Side-chain requirements of an antibody Fv modelled against a ChsH2 C-terminal OB-fold domain-containing protein

The target is a ChsH2 C-terminal OB-fold domain-containing protein with this sequence: MPMAGCFRPMSDWFSKRIGGDGMKAIGDYIAAAYAAGRIAYQHCSGCGQNQIFARDFCVTCLRPEPEWREAGGIGRIVACTTMHRAPTSEWKARLPYAIALVDIAEGLRVMALADSNLCAGDTARLRDQPVHDLPYFEPMVKI

The starting binder is an antibody Fv with these variable domains: VH: QVQLVQSGAEVKKPGASVKVSCKAFGYNFLDGAIHWVRQAPGQGLEWVGWIIGSNGKTNYAQKFQGRVTMTRDTSISTAYMELSRLRSDDTAVYYCARGGELEVGLVIWGQGTMVTVSS VL: DIQMTQSPSSVSASVGDRVTIACRASESVKIYVNWYQQRPGKAPQLLIYAASNLHSGVPSRFSGSGSGTDFTLTINSLQPEDFATYYCQQIRNFPDTFGGGTKLEIK

Here is the predicted structure of the unmutated complex.
């Protein structure tokens, strides 16, 4: 199982699972969404299921050509942790940072950067702008 | 080892119902759908429909709409197909099948369940 | 519903022969055709998915080609174990219809 806590290049991850020209196109699409602070996922028009680990087909019902969509940005924090050590020099310079496991409204579980004040059970939203070229969840703003 | 094991052969009279079971081993039943395919003696394959393990959503071929009901029990990793108001032309082997991890096709098949409808 | 028409319905061939089986869809299914082998008394087995991709463990003498409406399965250098019935299946739209089958008999 790929490590959920690392912000590795998605192209490496998907290369092991998809193969061929589909891997490159999928990786490019996801990376572009991340750089915009958005989370891309796939939706199957045949069964209505969503999937975060992208394929040329729906892994649930096998309908080909799932649709690309962007998450609306609302989710519930499942777990959150503050990192005090980092795997690379680049990320060491950004310590400390928080990573969250988030159940988004689209029925998918994702990993993203997060405000360190978020706790398990909190409702959060994607910030409009990326942080470090990655999606970032922040607390829901009250008026 | 991923495998699908089906219930045994059934003999039914016209007008009755039959319920075939398909138990999954070696994978997470909540991941994906179980497809049902039948084959009358000496005939080709016919797609009946699918059921999604995690939420129970179904899709049936129109030919069977109103007579087929697919259900599942996630606690025992088992899918069911029930066919009602049986007629002699429902006599067939009924297969359950599922996709593979990387293939857009039915990779794992049950052994088949013979259903015979006769007076 | 998309109809899948297979031809021929049966073929007799010798070990070592090249056999080609055709499948035609009533409307475009792009590349979304699978091929299955069914030996007598057994469940079908996936051979080829998405027109041309060999399923793991399938001998390289099997190949598939086609797109749109016209598809072929080719067996190069037929072996005795290839005696079986072959089915195409479209998966572009539900219901995932099968062709009528081609019975391969070895002389």
């Amino acid at each position: 199982m790929p490590m959920a806590g690392c912000f590795r290049p998605m192209s490496d991850w998907f290369s092991k699972r998809i193969g061929g020209d589909g891997m490159k196109a999928i990786g490019d699409y996801i990376a572009a969404a991340y750089a915009a602070g958005r989370i891309a996922y796939q939706h199957c028009s045949g069964c209505g299921q969503n999937q975060i680990f992208a394929r040329d087909f729906c892994v649930t019902c096998l309908r080909p050509e799932p649709e690309w969509r962007e998450a609306g940005g609302i989710g519930r924090i499942v777990a959150c942790t503050t990192m005090h050590r980092a795997p690379t020099s680049e990320w060491k310079a950004r310590l400390p940072y928080a990573i969250a496991l988030v159940d988004i409204a689209e029925g998918l579980r994702v990993m993203a950067l997060a405000d360190s004040n978020l706790c398990a059970g909190d409702t959060a939203r994607l910030r409009d702008q990326p942080v470090h070229d990655l999606p970032y969840f922040e607390p829901m703003v009250k008026i | 080892q991923v495998q699908l094991v089906q219930s045994g052969a059934e003999v039914k009279k016209p007008g009755a119902s039959v319920k075939v079971s398909c138990k999954a081993f070696g994978y997470n039943f909540l991941d994906g759908a179980i497809h049902w395919v039948r084959q009358a003696p000496g005939q080709g394959l016919e797609w009946v429909g699918w059921i999604i393990g995690s939420n129970g959503k179904t899709n049936y071929a129109q030919k069977f709409q109103g007579r087929v009901t697919m259900t599942r029990d996630t606690s025992i990793s088992t899918a069911y197909m029930e066919l009602s108001r049986l007629r002699s032309d429902d006599t067939a082997v009924y297969y359950c099948a599922r996709g593979g991890e990387l293939e857009v096709g039915l990779v794992i098949w049950g052994q088949g369940t013979m259903v015979t409808v006769s007076s | 519903d998309i109809q899948m028409t297979q031809s021929p319905s049966s073929v007799s061939a010798s070990v070592g022969d090249r056999v080609t089986i055709a499948c035609r869809a009533s409307e475009s299914v792009k590349i979304y055709v699978n091929w299955y082998q069914q030996r007598p008394g057994k469940a079908p087995q996936l051979l080829i998915y998405a027109a041309s991709n060999l399923h793991s463990g399938v001998p390289s003498r099997f190949s598939g080609s086609g797109s749109g409406t016209d598809f072929t399965l080719t067996i190069n250098s037929l072996q005795p174990e290839d005696f079986a019935t072959y089915y195409c299946q479209q998966i572009r739209n539900f219901p995932d219809t099968f062709g009528g089958g081609t019975k391969l008999e070895i002389k």

The site centers on two stretches of the target, Gly46 to Gln49 and Arg55 to Glu65, and consists mostly of loops. The heavy chain initially meets target residues including Cys47, Phe57, Thr60, Leu62 and the outlying Arg17, while the light chain covers Gly46, Cys61 and Arg63 to Glu65. Numbering is sequential along each chain and follows no antibody convention. All structures and effects described here are computed predictions, not measurements. Each mutant is compared with the parent sequence, meaning the best design up to that point.

Heavy-chain Gly99Phe places an aromatic ring in CDR-H3, where the glycine only grazes target Leu62. For this mutant, predicted association with the target is disfavored relative to the parent sequence. No reliable pose emerges, so a lack of room for the ring is only a possible explanation.

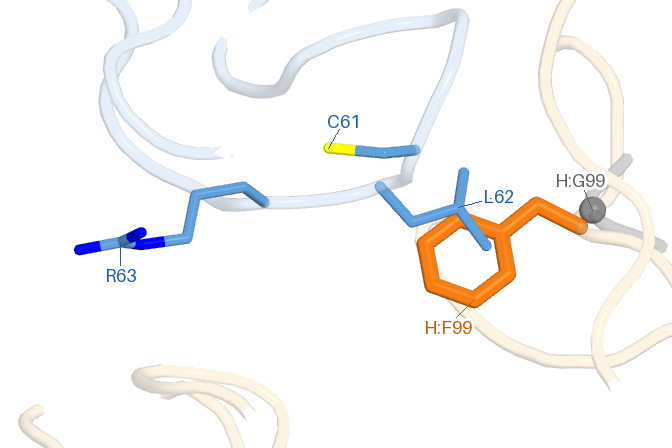
Heavy-chain Gly99Phe is overlaid on the parent pose near target Cys61, Leu62 and Arg63, with the old residue gray, the new one orange and the target residues blue. These views use one predicted model apiece and draw its polar contacts as dashes; the text counts only contacts that most of the models share.

Heavy-chain Gly105Gln changes another CDR-H3 glycine in marginal contact with target Leu62. As far as predicted binding goes, the substitution is detrimental. The mutant cannot be placed on the target with confidence, and the loop may need the small size or backbone freedom of glycine.

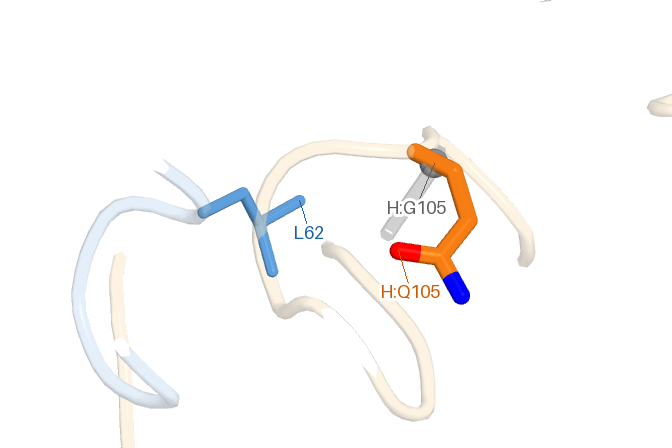
Heavy-chain Gly105Gln is overlaid on the parent pose beside target Leu62.

Heavy-chain Leu102Gly removes a CDR-H3 side chain that rests against target Arg17. Its effect is to boost predicted binding, and the mutant becomes the parent sequence. The glycine merely brushes target Phe57, so contacts do not explain the gain. The loop may settle more easily without a hydrophobic side chain beside the charged arginine.

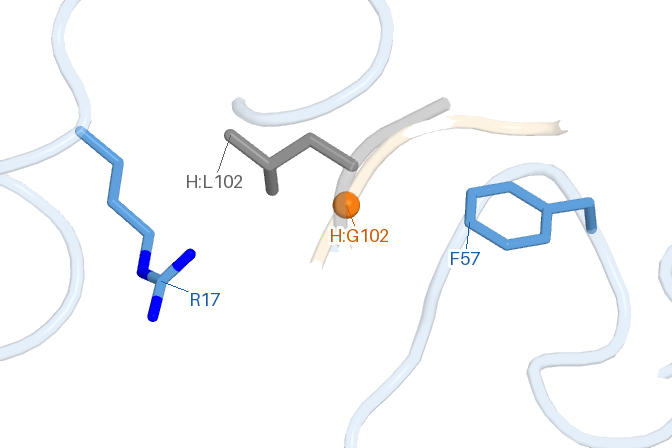
Heavy-chain Leu102Gly is shown with target Arg17 and Phe57.

Heavy-chain Gly99Asn puts a small polar side chain in place of the glycine that skims target Leu62. Modelled in complex with the target, this mutant appears to be a far weaker binder. Its pose is uncertain, but an amide could be costly to bury beside a leucine without hydrogen-bond partners.

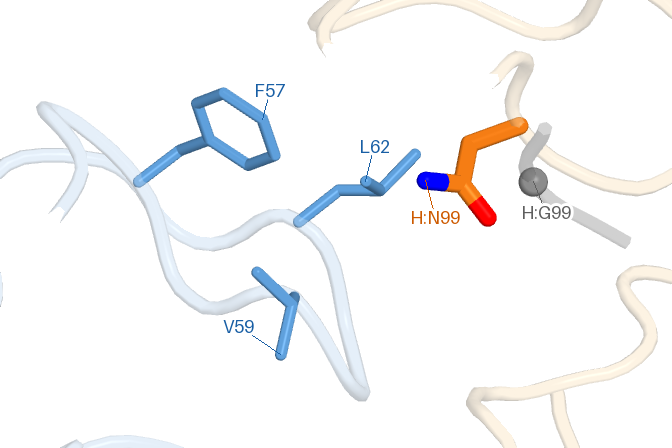
Heavy-chain Gly99Asn is shown with target Phe57, Val59 and Leu62.

Light-chain Asp96Phe replaces a CDR-L3 aspartate that has no consistent contact with the target. Predicted association is favored over that of the parent sequence, and the substitution is carried forward. The ring lies against target Leu62 and Arg63, probably offering the leucine and the aliphatic part of the arginine a nonpolar surface that a carboxylate cannot. In the heavy chain, Leu106 takes over from Val104 against target Leu62, and Ile52 regains its initial contact with target Gln49.

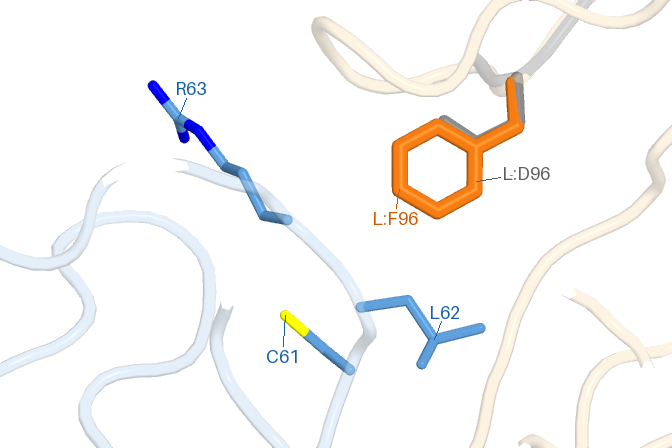
Light-chain Asp96Phe is shown with target Cys61, Leu62 and Arg63.

Heavy-chain Ala33Leu enlarges a CDR-H1 residue whose backbone forms a hydrogen bond with the backbone of target Thr60. In terms of computed binding, the substitution is strongly detrimental. No dependable pose is obtained. A backbone bond requires close approach, which the bulkier leucine may prevent.

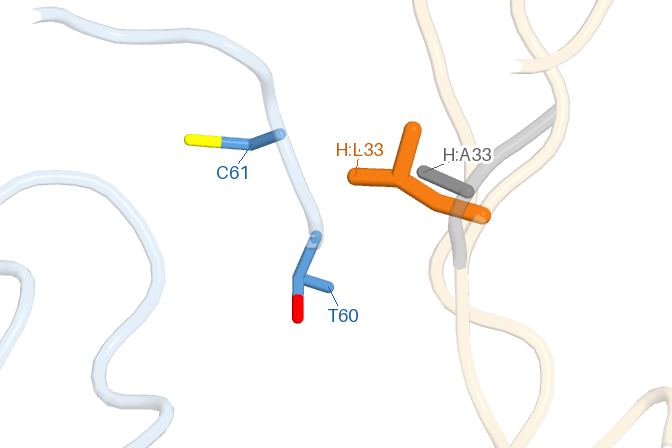
Heavy-chain Ala33Leu is shown with target Thr60 and Cys61.

Light-chain Phe96Leu exchanges the ring lying against target Leu62 and Arg63 for a branched aliphatic group. What this does is sharply reduce predicted binding. Like the original aspartate, leucine makes no lasting contact with the target. Hydrophobicity alone therefore seems insufficient, and the reach or flat face of the ring probably matters.

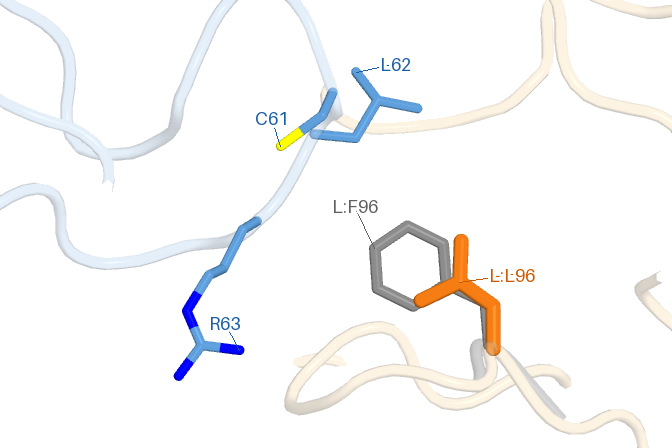
Light-chain Phe96Leu is shown with target Cys61, Leu62 and Arg63.

Light-chain Tyr32Phe removes the hydroxyl from a CDR-L1 tyrosine that sits against target Pro64 and Glu65 and forms a hydrogen bond with the latter. In the modelled complex, the mutant is seemingly a weaker binder. The ring still touches both residues but the hydrogen bond is gone, which likely accounts for the loss.

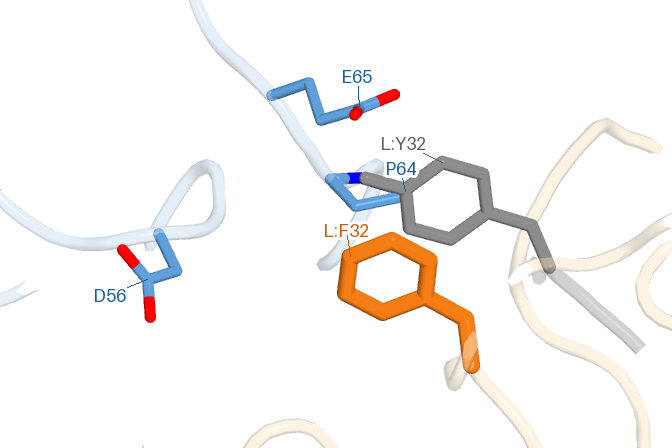
Light-chain Tyr32Phe is shown with target Asp56, Pro64 and Glu65.

Light-chain Tyr32Leu replaces the same tyrosine, the partner of target Pro64 and Glu65, with an aliphatic residue. Predicted association is heavily disfavored relative to the parent sequence, and the placement of the binder becomes uncertain. The loss exceeds that seen with phenylalanine, suggesting that the ring contributes in addition to the hydroxyl.

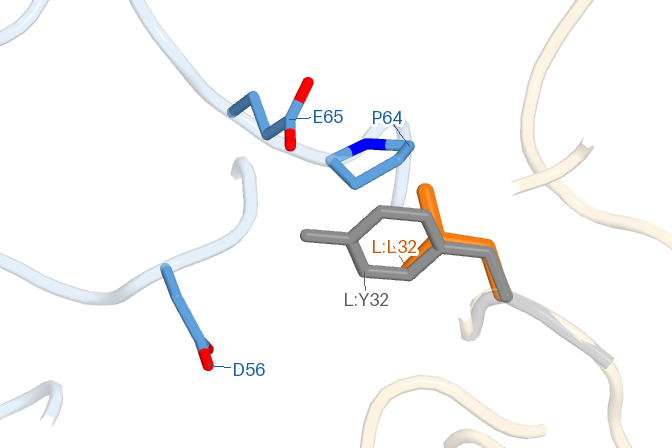
Light-chain Tyr32Leu is overlaid on the parent pose near target Asp56, Pro64 and Glu65.

Heavy-chain Leu106Phe enlarges a CDR-H3 residue in contact with target Leu62. As far as predicted binding goes, the substitution is about neutral, and the parent sequence keeps leucine. Phenylalanine preserves the contact, while heavy-chain His35 gains a hydrogen bond to the backbone of target Cys61 with no evident net benefit. Either hydrophobic side chain seems adequate here.

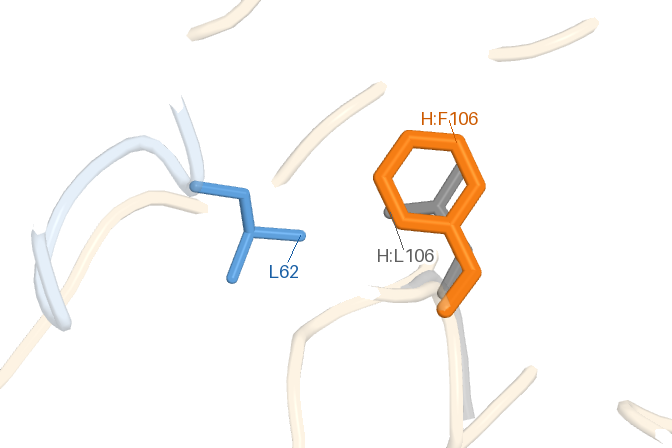
Heavy-chain Leu106Phe is shown with target Leu62.

Heavy-chain Trp50His alters the CDR-H2 residue that covers target Cys47 and Cys61. Its effect is to reduce predicted binding greatly. The mutant has no well-defined pose, and the smaller, more polar imidazole probably cannot replace the broad indole surface over the cysteines.

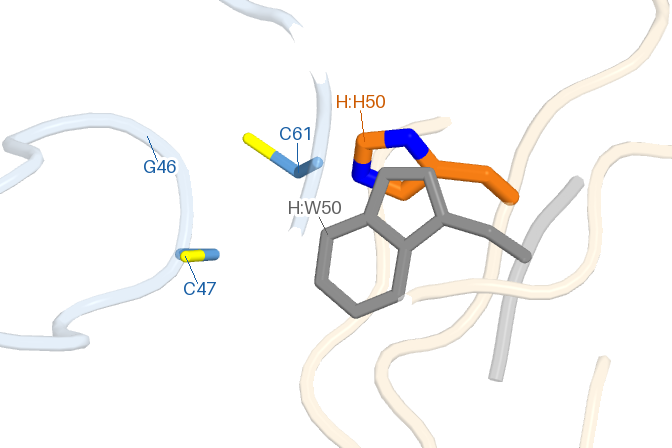
Heavy-chain Trp50His is shown with target Gly46, Cys47 and Cys61.

Heavy-chain Gly99Met introduces a flexible, nonpolar side chain where glycine scarcely reaches target Leu62. Modelled with the target, the mutant appears to bind more weakly. Methionine does contact target Phe57, Val59 and Leu62, so added contact is no guarantee of improvement. Because phenylalanine and asparagine also fare worse, a side chain here may crowd the interface or disturb a loop shape that glycine permits.

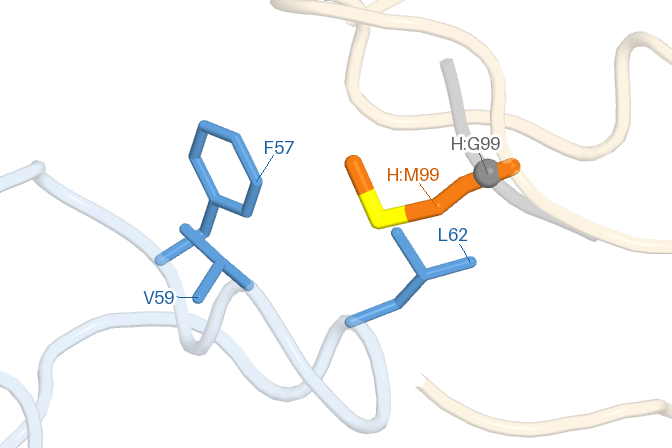
Heavy-chain Gly99Met is shown with target Phe57, Val59 and Leu62.

Light-chain Phe94Leu replaces a CDR-L3 ring that nestles against target Gly46, Cys61 and Arg63. For this mutant, computed association is strongly disfavored relative to the parent sequence. No trustworthy pose results, and leucine may be too small to bridge the two stretches of the site as the ring does.

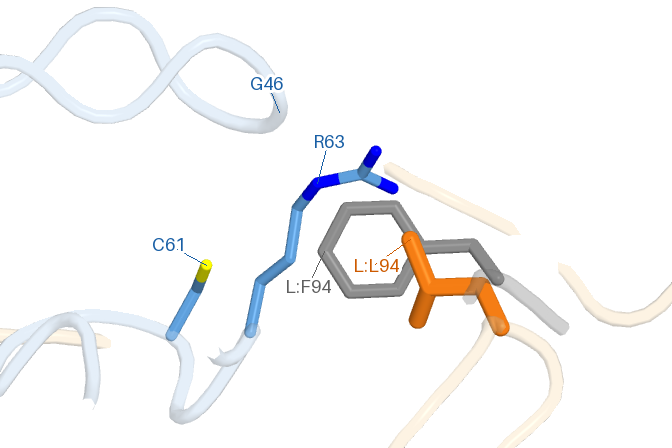
Light-chain Phe94Leu is shown with target Gly46, Cys61 and Arg63.

Heavy-chain Val104Pro changes a CDR-H3 valine that leans on target Phe57. For predicted binding, the substitution is beneficial, and it is retained. Proline touches the same residue, so no new partner explains the gain. Its ring may suit the aromatic face, or its restricted backbone may hold the loop in a favorable shape.

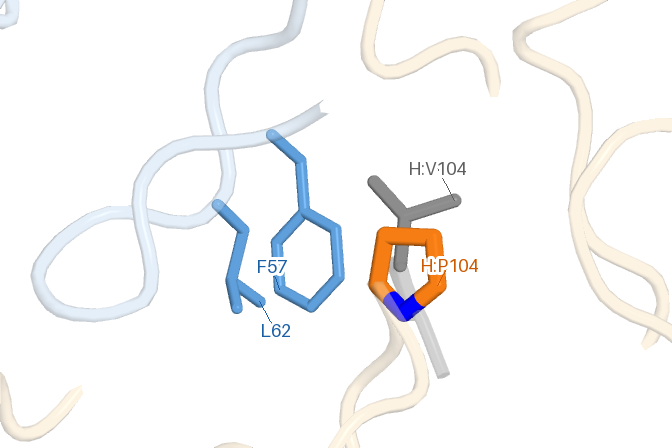
Heavy-chain Val104Pro is shown with target Phe57 and Leu62.

The best design overall combines heavy-chain Leu102Gly and Val104Pro with light-chain Asp96Phe. It is predicted to bind far better than the starting design, although confidence in its modelled interface is only moderate.

Its sequence is: VH: QVQLVQSGAEVKKPGASVKVSCKAFGYNFLDGAIHWVRQAPGQGLEWVGWIIGSNGKTNYAQKFQGRVTMTRDTSISTAYMELSRLRSDDTAVYYCARGGEGEPGLVIWGQGTMVTVSS VL: DIQMTQSPSSVSASVGDRVTIACRASESVKIYVNWYQQRPGKAPQLLIYAASNLHSGVPSRFSGSGSGTDFTLTINSLQPEDFATYYCQQIRNFPFTFGGGTKLEIK

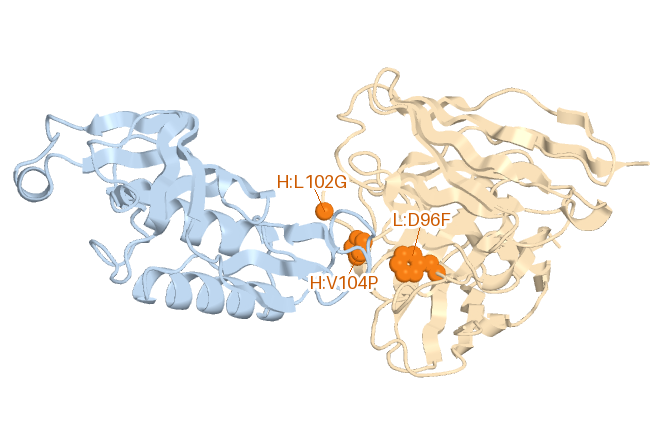
The final complex is shown with the target pale blue, the binder pale orange and the side chains that differ from the start as orange spheres.

Against this target, the predictions favor large aromatic side chains over the cysteines and their neighbors: heavy-chain Trp50 on target Cys47 and Cys61, light-chain Phe94 on target Gly46, Cys61 and Arg63, and light-chain Phe96 on target Leu62 and Arg63. At light-chain position 32 they favor tyrosine, with a ring for target Pro64 and a hydroxyl for target Glu65. That glutamate also forms salt bridges with light-chain Lys30 and Arg92 in the final model, and heavy-chain Ile52 and Lys57 contact target Cys47, although no mutant tests these binder residues.

In heavy-chain CDR-H3, the predictions favor glycine at positions 99, 102 and 105, proline at 104 against target Phe57, and either leucine or phenylalanine at 106 against target Leu62. They disfavor adding side chains at heavy-chain Gly99 or Gly105, enlarging heavy-chain Ala33 where the two backbones meet, and trading the aromatic residues at heavy-chain position 50 or light-chain positions 32, 94 and 96 for smaller ones.